# An antibody Fv against a Calditrichota thioredoxin-like protein

The target was a thioredoxin-like fold domain-containing protein from Calditrichota. Its site comprised one helix, the neighboring strands and the loops joining them.

Target sequence: MSRKIKAILFTHPTCVGCGESIRRMQQWAEERDDLDFEVMSLAGASGHAQAARWHIHSVPTIIFDNNPRYHIMGIPSKTTFEQMMETVRAARTTGGE

Starting Fv: VH: QVQLQQSRAELARPGASVKMSCKASGYISTSPKGQWVKQRPGQALEWIGYINPKDGQTKNNQKFKDKATLTADKSSSTAYMQLSSLTSDDSAVYYCARSKRNILYWGQGTTLTVSS VL: DIVLTQSPAILSVTPGDSVSLSCRASQSNDSQSHWYQQRSHESPRLLITYYFFLDSGIPSRFSGNGSGTDFTLNINSVETEDFGMYFCQQRESRPITFGGGTKLEIK

Predicted starting complex, target first:
Amino acid sequence: MSRKIKAILFTHPTCVGCGESIRRMQQWAEERDDLDFEVMSLAGASGHAQAARWHIHSVPTIIFDNNPRYHIMGIPSKTTFEQMMETVRAARTTGGE
Amino acid sequence: QVQLQQSRAELARPGASVKMSCKASGYISTSPKGQWVKQRPGQALEWIGYINPKDGQTKNNQKFKDKATLTADKSSSTAYMQLSSLTSDDSAVYYCARSKRNILYWGQGTTLTVSS
Amino acid sequence: DIVLTQSPAILSVTPGDSVSLSCRASQSNDSQSHWYQQRSHESPRLLITYYFFLDSGIPSRFSGNGSGTDFTLNINSVETEDFGMYFCQQRESRPITFGGGTKLEIK
């Protein structure tokens, strides 16, 4: 549980909200040291394949810890982002007790 | 907003060494890599290398392996680049940049002029 | 290593013209590249992230498009402050490389 939480932001070239989602996630990742995030495009081969595996149907969508159960659809608010980070941290620790 | 303030322009003679600085202020990331880039007038940007302030590890472009030495001072949020054995080919603007997820935020540049 | 090839090297235009600048990657990088503007005597400034997404505060006359290995920066109705150099940059996870640049200059 000392590893950073991983977040994948899925985008598409025609996505209107993806630029803002990228800016927000970059800012929030910079303000903390427990988050590692990357961007995947549905127009790219690997992004397309991964989105298909996780049944991602809209962008922007963020998937946390490679688990599509933990996702945010649309441009994330700070409140929603922080609630998701808490949820993912809690899910990691309940497995240990 | 990250602000990167680079040291003043340098005038040096061939064979000398210079040490440039890049101080970060305002917004401070916990682990941003410090990038250094060379640009001669009217020419493309050349990546020199980076330093990871977390563990002090550096990576240099092979072209600059024996030319540039990268260091950092965590307590002052300052990165340094020393250029050695200067020649006229080293005359350029040198930028420091901070990268977050492959996106660069640039300092104002330090102009180095090497002349006899 | 991914090589970024920009064309043309120089583009001479009159304010009001619309232009397209090309960046071609030697292999697909899943749009993991960015566009920067560098005005005379200034440091580079981010314009577009991941080839398509305007950064905050960038005028809407700038846009990016493309697919595969071929990407384009468009400037609709060039303004006098747009003259300068334009670079594409590939993802940091490989050694940072830049395209050779396109100089946009007044005709």
């Amino acid at each position: 549980m000392s590893r950073k939480i991983k977040a994948i932001l899925f985008t598409h070239p025609t996505c209107v909200g993806c630029g803002e989602s990228i800016r927000r996630m970059q800012q929030w990742a910079e303000e903390r040291d427990d988050l590692d995030f990357e961007v995947m495009s549905l127009a790219g081969a690997s992004g397309h394949a991964q989105a298909a595996r996780w049944h991602i149907h809209s962008v922007p969508t963020i998937i946390f810890d490679n688990n599509p159960r933990y996702h945010i659809m649309g441009i994330p608010s700070k409140t929603t982002f922080e609630q998701m980070m808490e949820t993912v941290r809690a899910a990691r620790t309940t497995g240990g007790e | 907003q990250v602000q990167l303030q680079q040291s003043r322009a340098e005038l040096a003679r061939p064979g000398a060494s210079v040490k440039m600085s890049c101080k970060a202020s305002g917004y401070i990331s916990t682990s941003p890599k410090g990038q250094w880039v060379k640009q001669r007038p009217g020419q493309a940007l050349e990546w020199i290398g980076y330093i990871n302030p977390k563990d002090g590890q550096t990576k240099n472009n092979q072209k600059f392996k024996d030319k540039a030495t990268l260091t950092a001072d965590k307590s002052s949020s300052t990165a340094y680049m020393q250029l050695s054995s200067l020649t006229s080919d080293d005359s350029a603007v040198y930028y420091c940049a901070r990268s977050k997820r492959n996106i660069l935020y640039w300092g104002q540049g330090t102009t180095l002029t090497v002349s006899s | 290593d991914i090589v970024l090839t920009q064309s043309p090297a120089i583009l001479s235009v009159t304010p009001g013209d619309s232009v397209s600048l090309s960046c071609r990657a030697s292999q697909s990088n899943d749009s993991q590249s960015h566009w920067y503007q560098q005005r005379s005597h200034e440091s580079p400034r981010l314009l577009i992230t991941y080839y398509f997404f305007l950064d905050s505060g960038i005028p809407s006359r700038f846009s990016g498009n493309g697919s595969g290995t071929d990407f384009t920066l468009n400037i609709n109705s060039v303004e006098t402050e747009d003259f300068g150099m334009y670079f594409c940059q590939q993802r940091e996870s490989r050694p940072i490389t830049f395209g050779g640049g396109t100089k946009l200059e007044i005709k």

No experiment stands behind these structures or binding outcomes; all were computed. Numbering is sequential along each chain, with no antibody scheme applied. Binder residues are labeled heavy or light, and all others belong to the target.

At the start, light Tyr50, light Phe52 and light Phe53 covered a patch around target Pro13, Ile22 and Val39. Heavy Arg98, heavy Arg101 and light Arg91 formed salt bridges with target Glu30, Asp36 and Glu38, respectively. Each design was compared with its parent, the best design up to that point.

## Light CDR2 and the heavy loops

Modeling suggested that, upon heavy Arg101→Met, light Thr49→Ile and light Phe53→Tyr, the binder lost affinity. In the parent, heavy Arg101 paired with target Asp36 and hydrogen-bonded to the Phe37 backbone, which a methionine side chain could not reproduce. Light Phe53 lay against target Thr11, Cys18, Gly19 and Ile22, while light Thr49 grazed Ile22. The variant could not be placed reliably, leaving the cause unresolved.

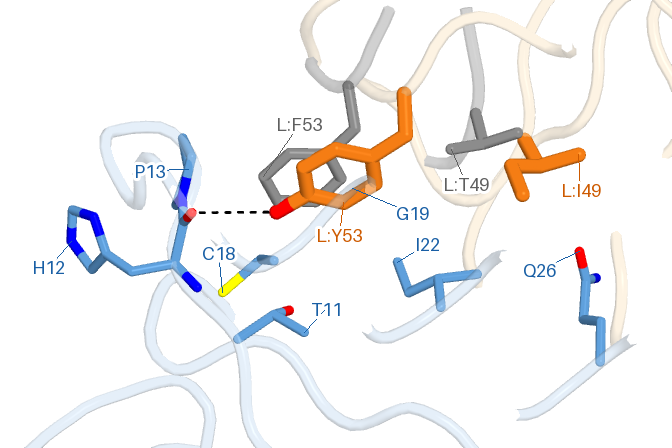
Light Phe53→Tyr and light Thr49→Ile, with old side chains gray, new ones orange, and target residues including Thr11, Cys18 and Ile22 blue. Dashes in these pictures mark polar contacts in a single prediction; only those that persist from model to model count as bonds in the text.

Predicted binding with heavy Tyr27→Leu and light Leu54→Ser worsened. Heavy Tyr27, in CDR1, had no stable contact, and light Leu54 bonded to target Arg23 through its backbone, as serine could in principle. With no dependable model of the new complex, the contacts did not explain the loss.

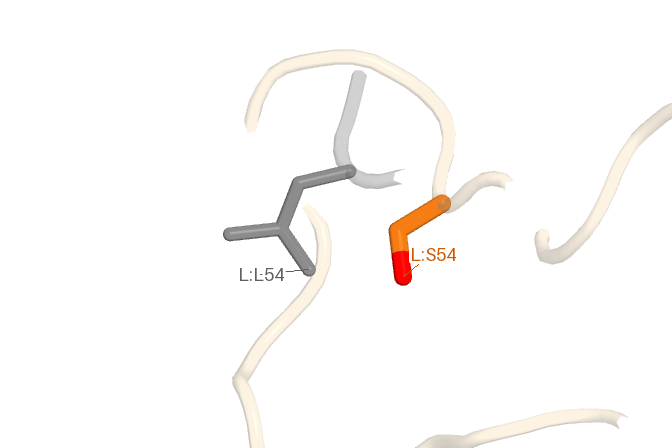
Light Leu54→Ser, with no target residue close enough to draw.

When it came to light Thr49→Ser and light Tyr50→Leu, modeled binding got worse. The light Tyr50 ring had rested on target Ile22 and Val39, while the adjoining framework threonine only brushed Ile22. Leucine may have covered this nonpolar pair less fully, but the variant's position was uncertain.

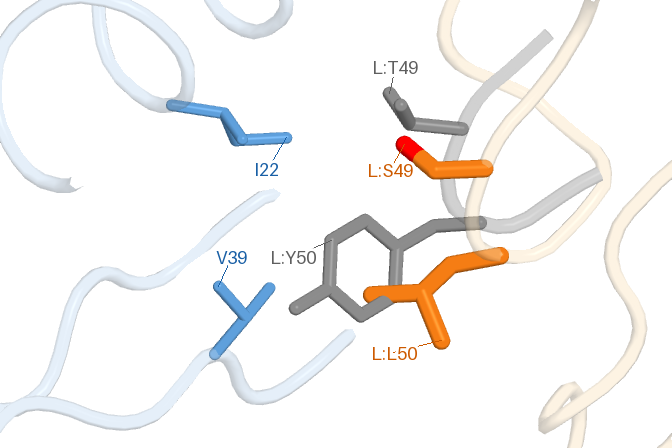
Light Tyr50→Leu and light Thr49→Ser, laid onto the parent's pose beside target Ile22 and Val39.

The design with heavy Ile103→Val, heavy Tyr105→Phe and light Leu54→Ile was predicted to be affinity-lowering. Heavy Ile103 had leaned on target Gln26, heavy Tyr105 had skimmed it, and the light Leu54 backbone had bonded to Arg23. All three swaps were conservative, yet no trustworthy arrangement emerged. The starting Fv remained the parent.

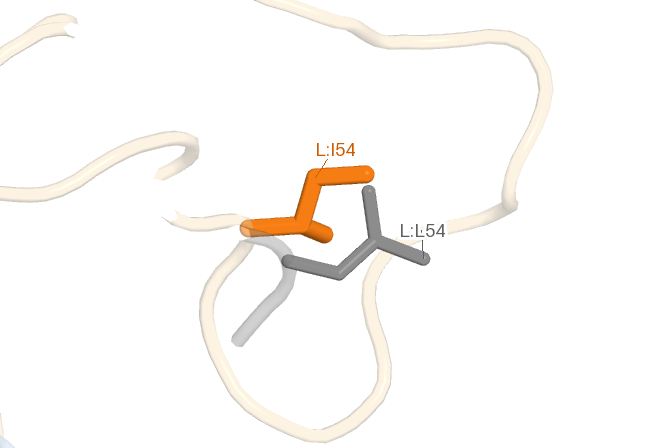
Light Leu54→Ile, with no target residue within drawing range.

## Along the target helix

Heavy Lys33→Ala with heavy Ser99→Gly strongly favored predicted binding. Neither original residue had a steady contact, and heavy Ala33 still had none. In CDR3, however, heavy Gly99 and heavy Lys100 both gained backbone hydrogen bonds to target Glu30, although the latter also approached the like-charged target Lys4. Glycine's flexibility may have let the loop settle against the helix, but neither swap was tested alone. Both were carried forward.

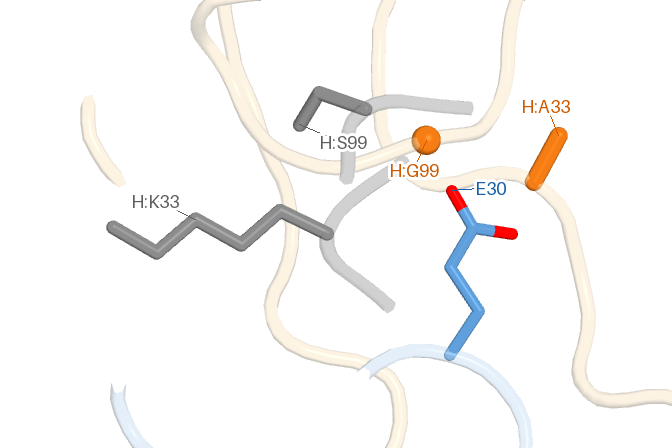
Heavy Ser99→Gly and heavy Lys33→Ala with target Glu30, the old binder laid onto the new pose.

The light Phe53→Thr and light Asp55→Glu design was expected to bind far less strongly than the parent. Light Phe53 had spanned target Thr11, His12, Pro13, Cys18, Gly19 and Ile22, whereas light Asp55 scarcely reached Arg23. A small, polar threonine probably could not replace that broad ring, though the new complex was too uncertain to confirm this.

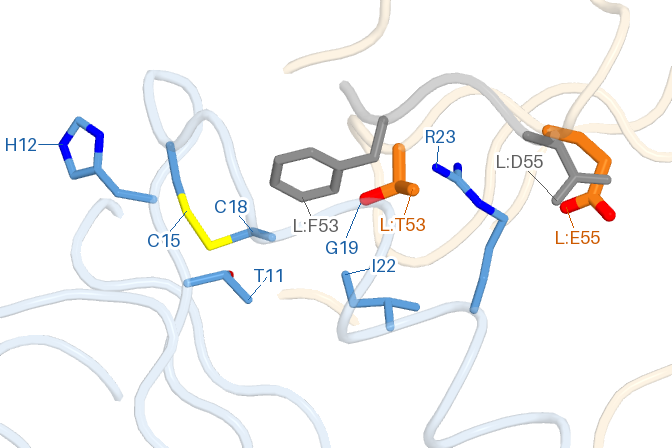
Light Phe53→Thr and light Asp55→Glu with target residues including Thr11, Cys18, Ile22 and Arg23.

Modeling suggested that, upon heavy Ser31→Tyr and heavy Asn102→Phe, the binder gained affinity. Two previously idle positions now engaged. Heavy Tyr31 lay on target Glu31 and hydrogen-bonded to Asp33, while heavy Phe102 covered Ile22 and Gln26 and made a backbone bond to Gln26. The pose shifted, bringing heavy Leu104 onto the helix and drawing heavy Ile103 and light Gln32 off their partners. The added burial plausibly outweighed those losses, and this design became the parent.

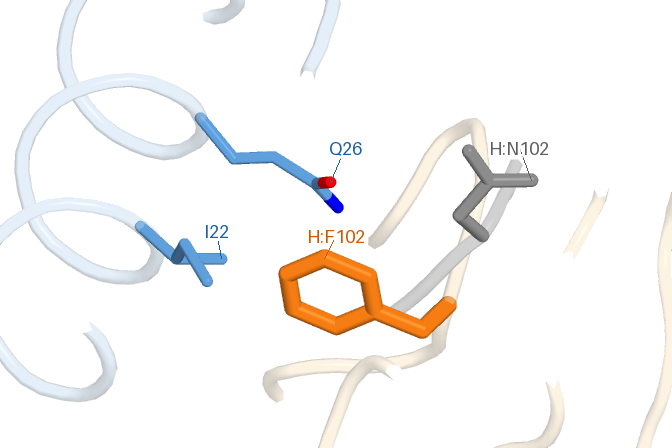
Heavy Asn102→Phe beside target Ile22 and Gln26, the old binder laid onto the new pose.

Predicted binding with heavy Tyr31→Lys and heavy Phe102→Tyr roughly held. Heavy Lys31 traded ring packing for a salt bridge to target Asp33 and bonds to the Glu30 and Arg32 backbones. Heavy Tyr102 still covered Ile22 and Gln26 but lost its backbone bond. Gains and losses apparently balanced, and the parent stayed.

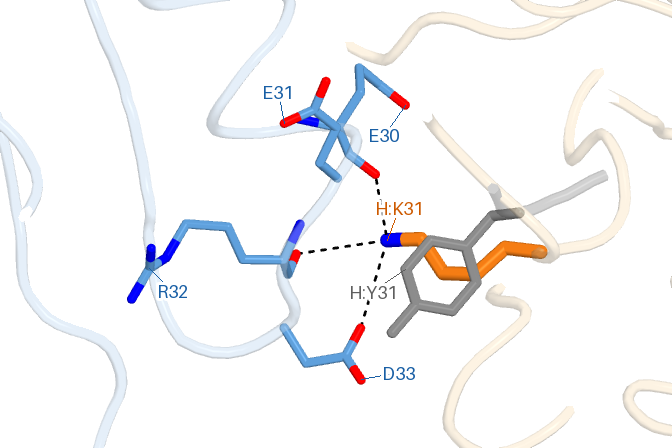
Heavy Tyr31→Lys with target Glu30, Glu31, Arg32 and Asp33.

## The helix end and its neighboring strand

With heavy Lys54→His, heavy Arg101→Lys and heavy Tyr105→Ser, modeled binding got better. Heavy His54, in CDR2, kept the lysine's contacts with target Arg32 and Asp33, adding a bond to the Glu30 backbone and packing against Arg32. Heavy Lys101 retained the bond to the Phe37 backbone and reached Gln26 through its own backbone. Heavy Ser105 gave up a hydrogen bond to Gln27. A closer fit around the helix end may have helped, and all three swaps were kept.

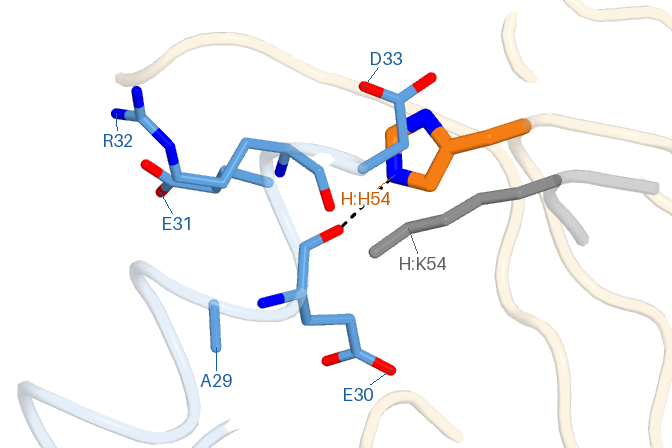
Heavy Lys54→His with the target stretch from Ala29 to Asp33.

The design with heavy Phe102→His and light Tyr50→Asp was predicted to be sharply affinity-lowering. Heavy His102 held target Gln26 but lost Ile22, and light Asp50 held Ile22 but lost Val39. Both swaps put more polar groups at a hydrophobic patch, where shedding water would likely cost more than it returned.

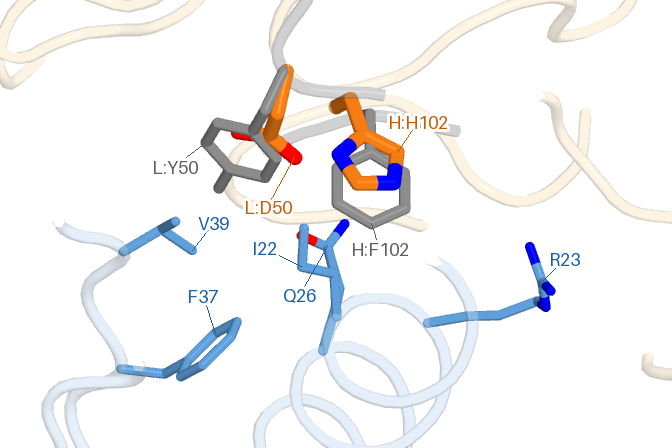
Heavy Phe102→His and light Tyr50→Asp with target residues including Ile22, Gln26 and Val39.

Heavy Tyr31→Arg with heavy Lys100→Gly had an essentially neutral influence on computed binding. Heavy Arg31 left target Glu30 but stayed against Glu31 and bonded to its backbone. Heavy Gly100 removed the positive charge near Lys4 and made a backbone bond to Glu30. The loop also lost backbone bonds to Gln26, perhaps canceling any benefit, and neither swap was kept.

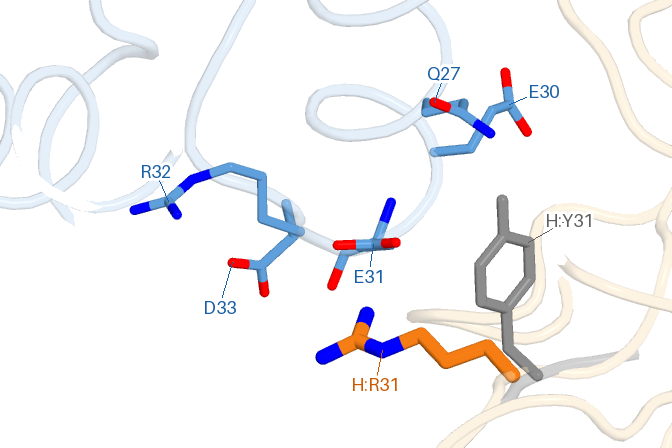
Heavy Tyr31→Arg with target residues including Glu30, Glu31 and Asp33.

The heavy Asn52→Tyr, heavy Lys100→Val and light Glu92→Lys design was expected to bind about as strongly as the parent. Heavy Val100 shed the charge near target Lys4 but only grazed Gln26, and the other two positions had no steady contact before or after. Light Gln32 regained a bond to the Val39 backbone, while heavy Tyr31 and heavy His54 lost theirs to Glu30. The parent was retained.

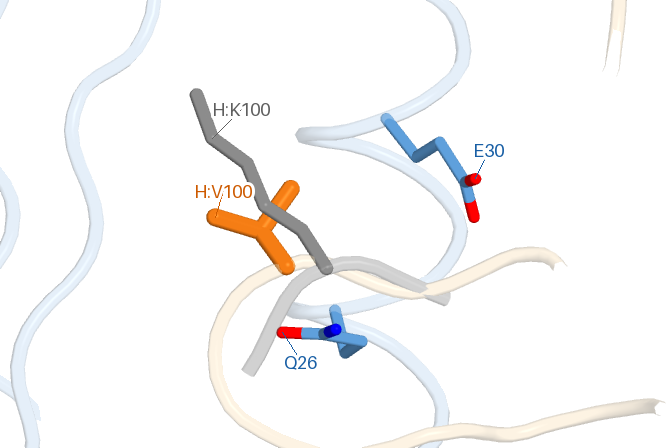
Heavy Lys100→Val beside target Gln26 and Glu30.

Modeling suggested that, upon heavy Tyr31→Phe, heavy Phe102→Ala and light Phe52→Met, the binder lost affinity. In a shifted pose, heavy Phe31 no longer held target Glu30 or Glu31, and heavy Ala102 left Ile22 and hardly reached Gln26. Light Met52 still met Pro13. Losing the heavy Phe102 ring was a plausible cause, though not an isolated one.

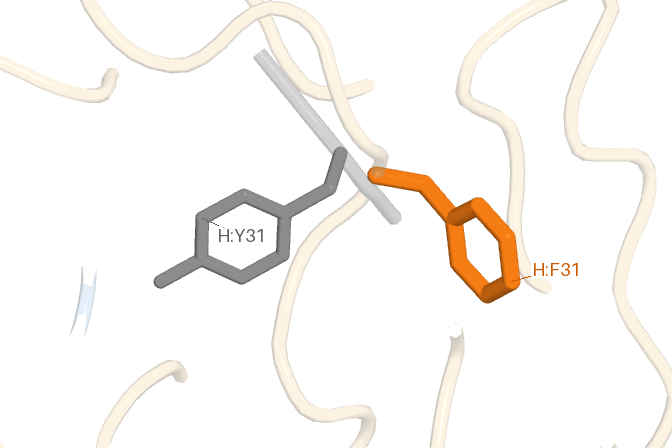
Heavy Tyr31→Phe, the old binder laid onto the new pose, with no target residue near enough to draw.

## Heavy CDR3 and the middle of the helix

Predicted binding with heavy Tyr31→Ala, heavy Leu104→Ala and light Phe52→Tyr held about level. Heavy Ala31 only brushed target Glu30 and Glu31. Heavy Ala104 gave up the leucine's packing against Arg23, Gln26 and Gln27, while light Tyr52 stayed on Pro13. The two large heavy-chain side chains thus seemed less important than their contacts implied. The parent was unchanged.

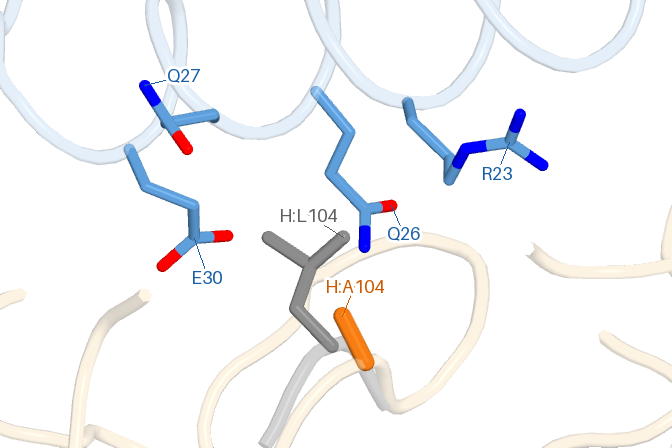
Heavy Leu104→Ala with target Arg23, Gln26, Gln27 and Glu30.

When it came to heavy Lys100→Val, heavy Leu104→Asp and light Tyr51→Ile, modeled binding got better. Heavy Val100 rested on target Glu30, with no charge to repel Lys4. Heavy Asp104 exchanged packing for a hydrogen bond to Gln26, despite sitting near the like-charged Glu30. Light position 51 remained without steady contact. Elsewhere, heavy Lys101 gained salt bridges to Asp36 and Glu38, and light Leu54 regained its backbone bond to Arg23. Since the same valine had appeared in a neutral design, the gain probably depended on the accompanying swaps. All three were carried forward.

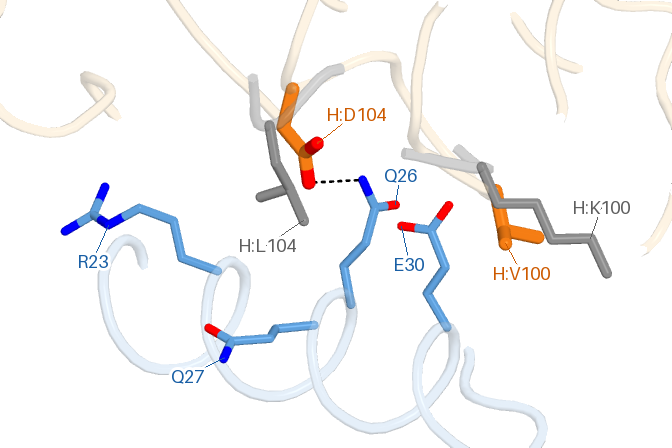
Heavy Leu104→Asp and heavy Lys100→Val with target Arg23, Gln26, Gln27 and Glu30.

## Heavy CDR1 and the CDR2 loops

The design with heavy Ile28→Thr and heavy Pro32→Phe was predicted to be broadly affinity-preserving. Neither CDR1 position engaged the target steadily before or after, which may explain why changes in polarity and size mattered so little. The swaps were not kept.

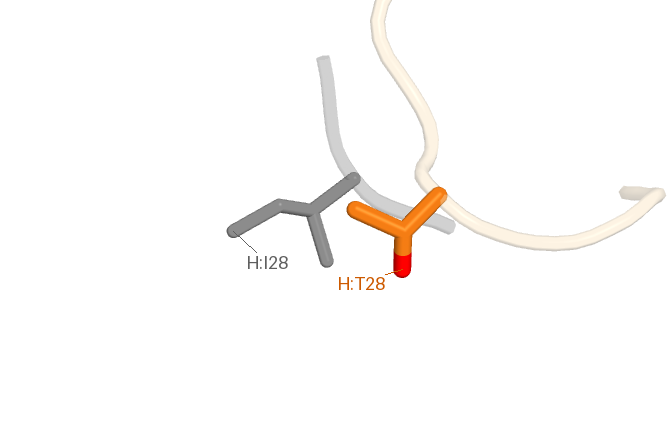
Heavy Ile28→Thr, with no target residue close enough to show.

Heavy Tyr31→Trp, light Tyr50→Leu and light Phe52→Leu together strongly disfavored predicted binding. Heavy Trp31 kept target Glu31 but lost Glu30. Light Leu50 still touched Ile22 and Val39, and light Leu52 still touched Pro13, yet light Phe53 lost His12 and light Leu54 lost its bond to Arg23. These modest changes only partly explained so large a drop; the aromatic rings may also have helped shape light CDR2.

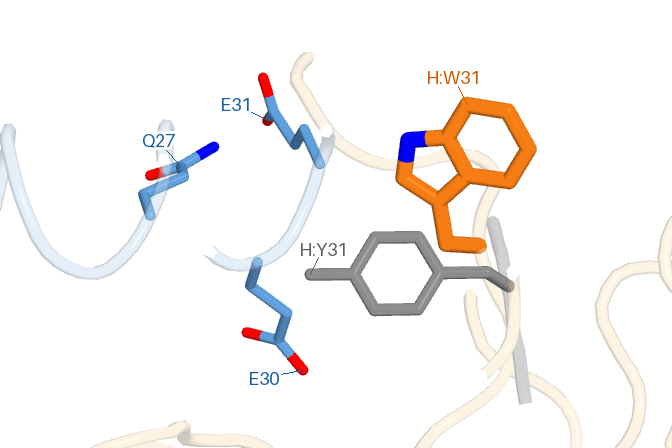
Heavy Tyr31→Trp with target Gln27, Glu30 and Glu31.

The heavy Ile28→Thr and heavy Pro53→Leu design was expected to bind about as strongly as the parent. Neither the old nor the new residues made lasting contact with the target, consistent with the neutral result, and the parent stayed.

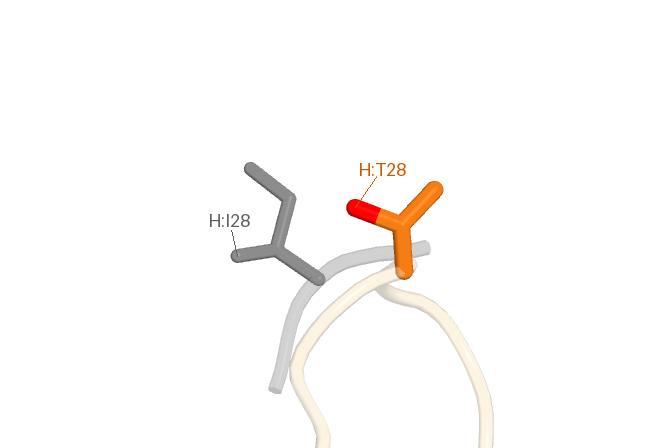
Heavy Ile28→Thr, with no target residue in drawing range.

## The whole interface

The best design overall was the one that introduced heavy Lys100→Val, heavy Leu104→Asp and light Tyr51→Ile. It inherited the heavy-chain swaps Ser31→Tyr, Lys33→Ala, Lys54→His, Ser99→Gly, Arg101→Lys, Asn102→Phe and Tyr105→Ser. Its predicted binding was far better than that of the starting Fv, and its interface was modeled with confidence.

Final Fv: VH: QVQLQQSRAELARPGASVKMSCKASGYISTYPAGQWVKQRPGQALEWIGYINPHDGQTKNNQKFKDKATLTADKSSSTAYMQLSSLTSDDSAVYYCARGVKFIDSWGQGTTLTVSS VL: DIVLTQSPAILSVTPGDSVSLSCRASQSNDSQSHWYQQRSHESPRLLITYIFFLDSGIPSRFSGNGSGTDFTLNINSVETEDFGMYFCQQRESRPITFGGGTKLEIK

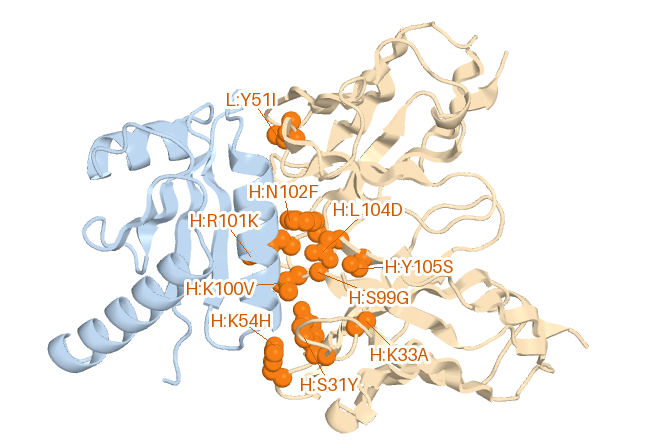
The final complex, with the target pale blue, the binder pale orange and side chains that differ from the start as orange spheres.

The predictions favored aromatic cover for the target's nonpolar patch: light Tyr50 on Ile22 and Val39, light Phe53 across Thr11, His12, Cys18, Gly19 and Ile22, and heavy Phe102 on Ile22 and Gln26. Tyrosine was tolerated at heavy 102, and also in place of light Phe52 on target Pro13.

Around that patch, they favored hydrogen bonds involving backbone atoms, along with matched charge. Flexible heavy Gly99 and polar heavy His54 held target Glu30, with uncharged heavy Val100 alongside. Heavy Asp104 bonded to Gln26, positive heavy Lys101 met Asp36 and Glu38, and negative light Asp55 met Arg23. Heavy 31 was more permissive, accepting lysine, arginine or alanine, although phenylalanine and tryptophan appeared only in designs predicted to be weaker.

The models most consistently disfavored replacing the rings at light 50, light 53 or heavy 102 with smaller side chains, whether polar or aliphatic. Because every design combined swaps, these preferences for single positions remain inferences.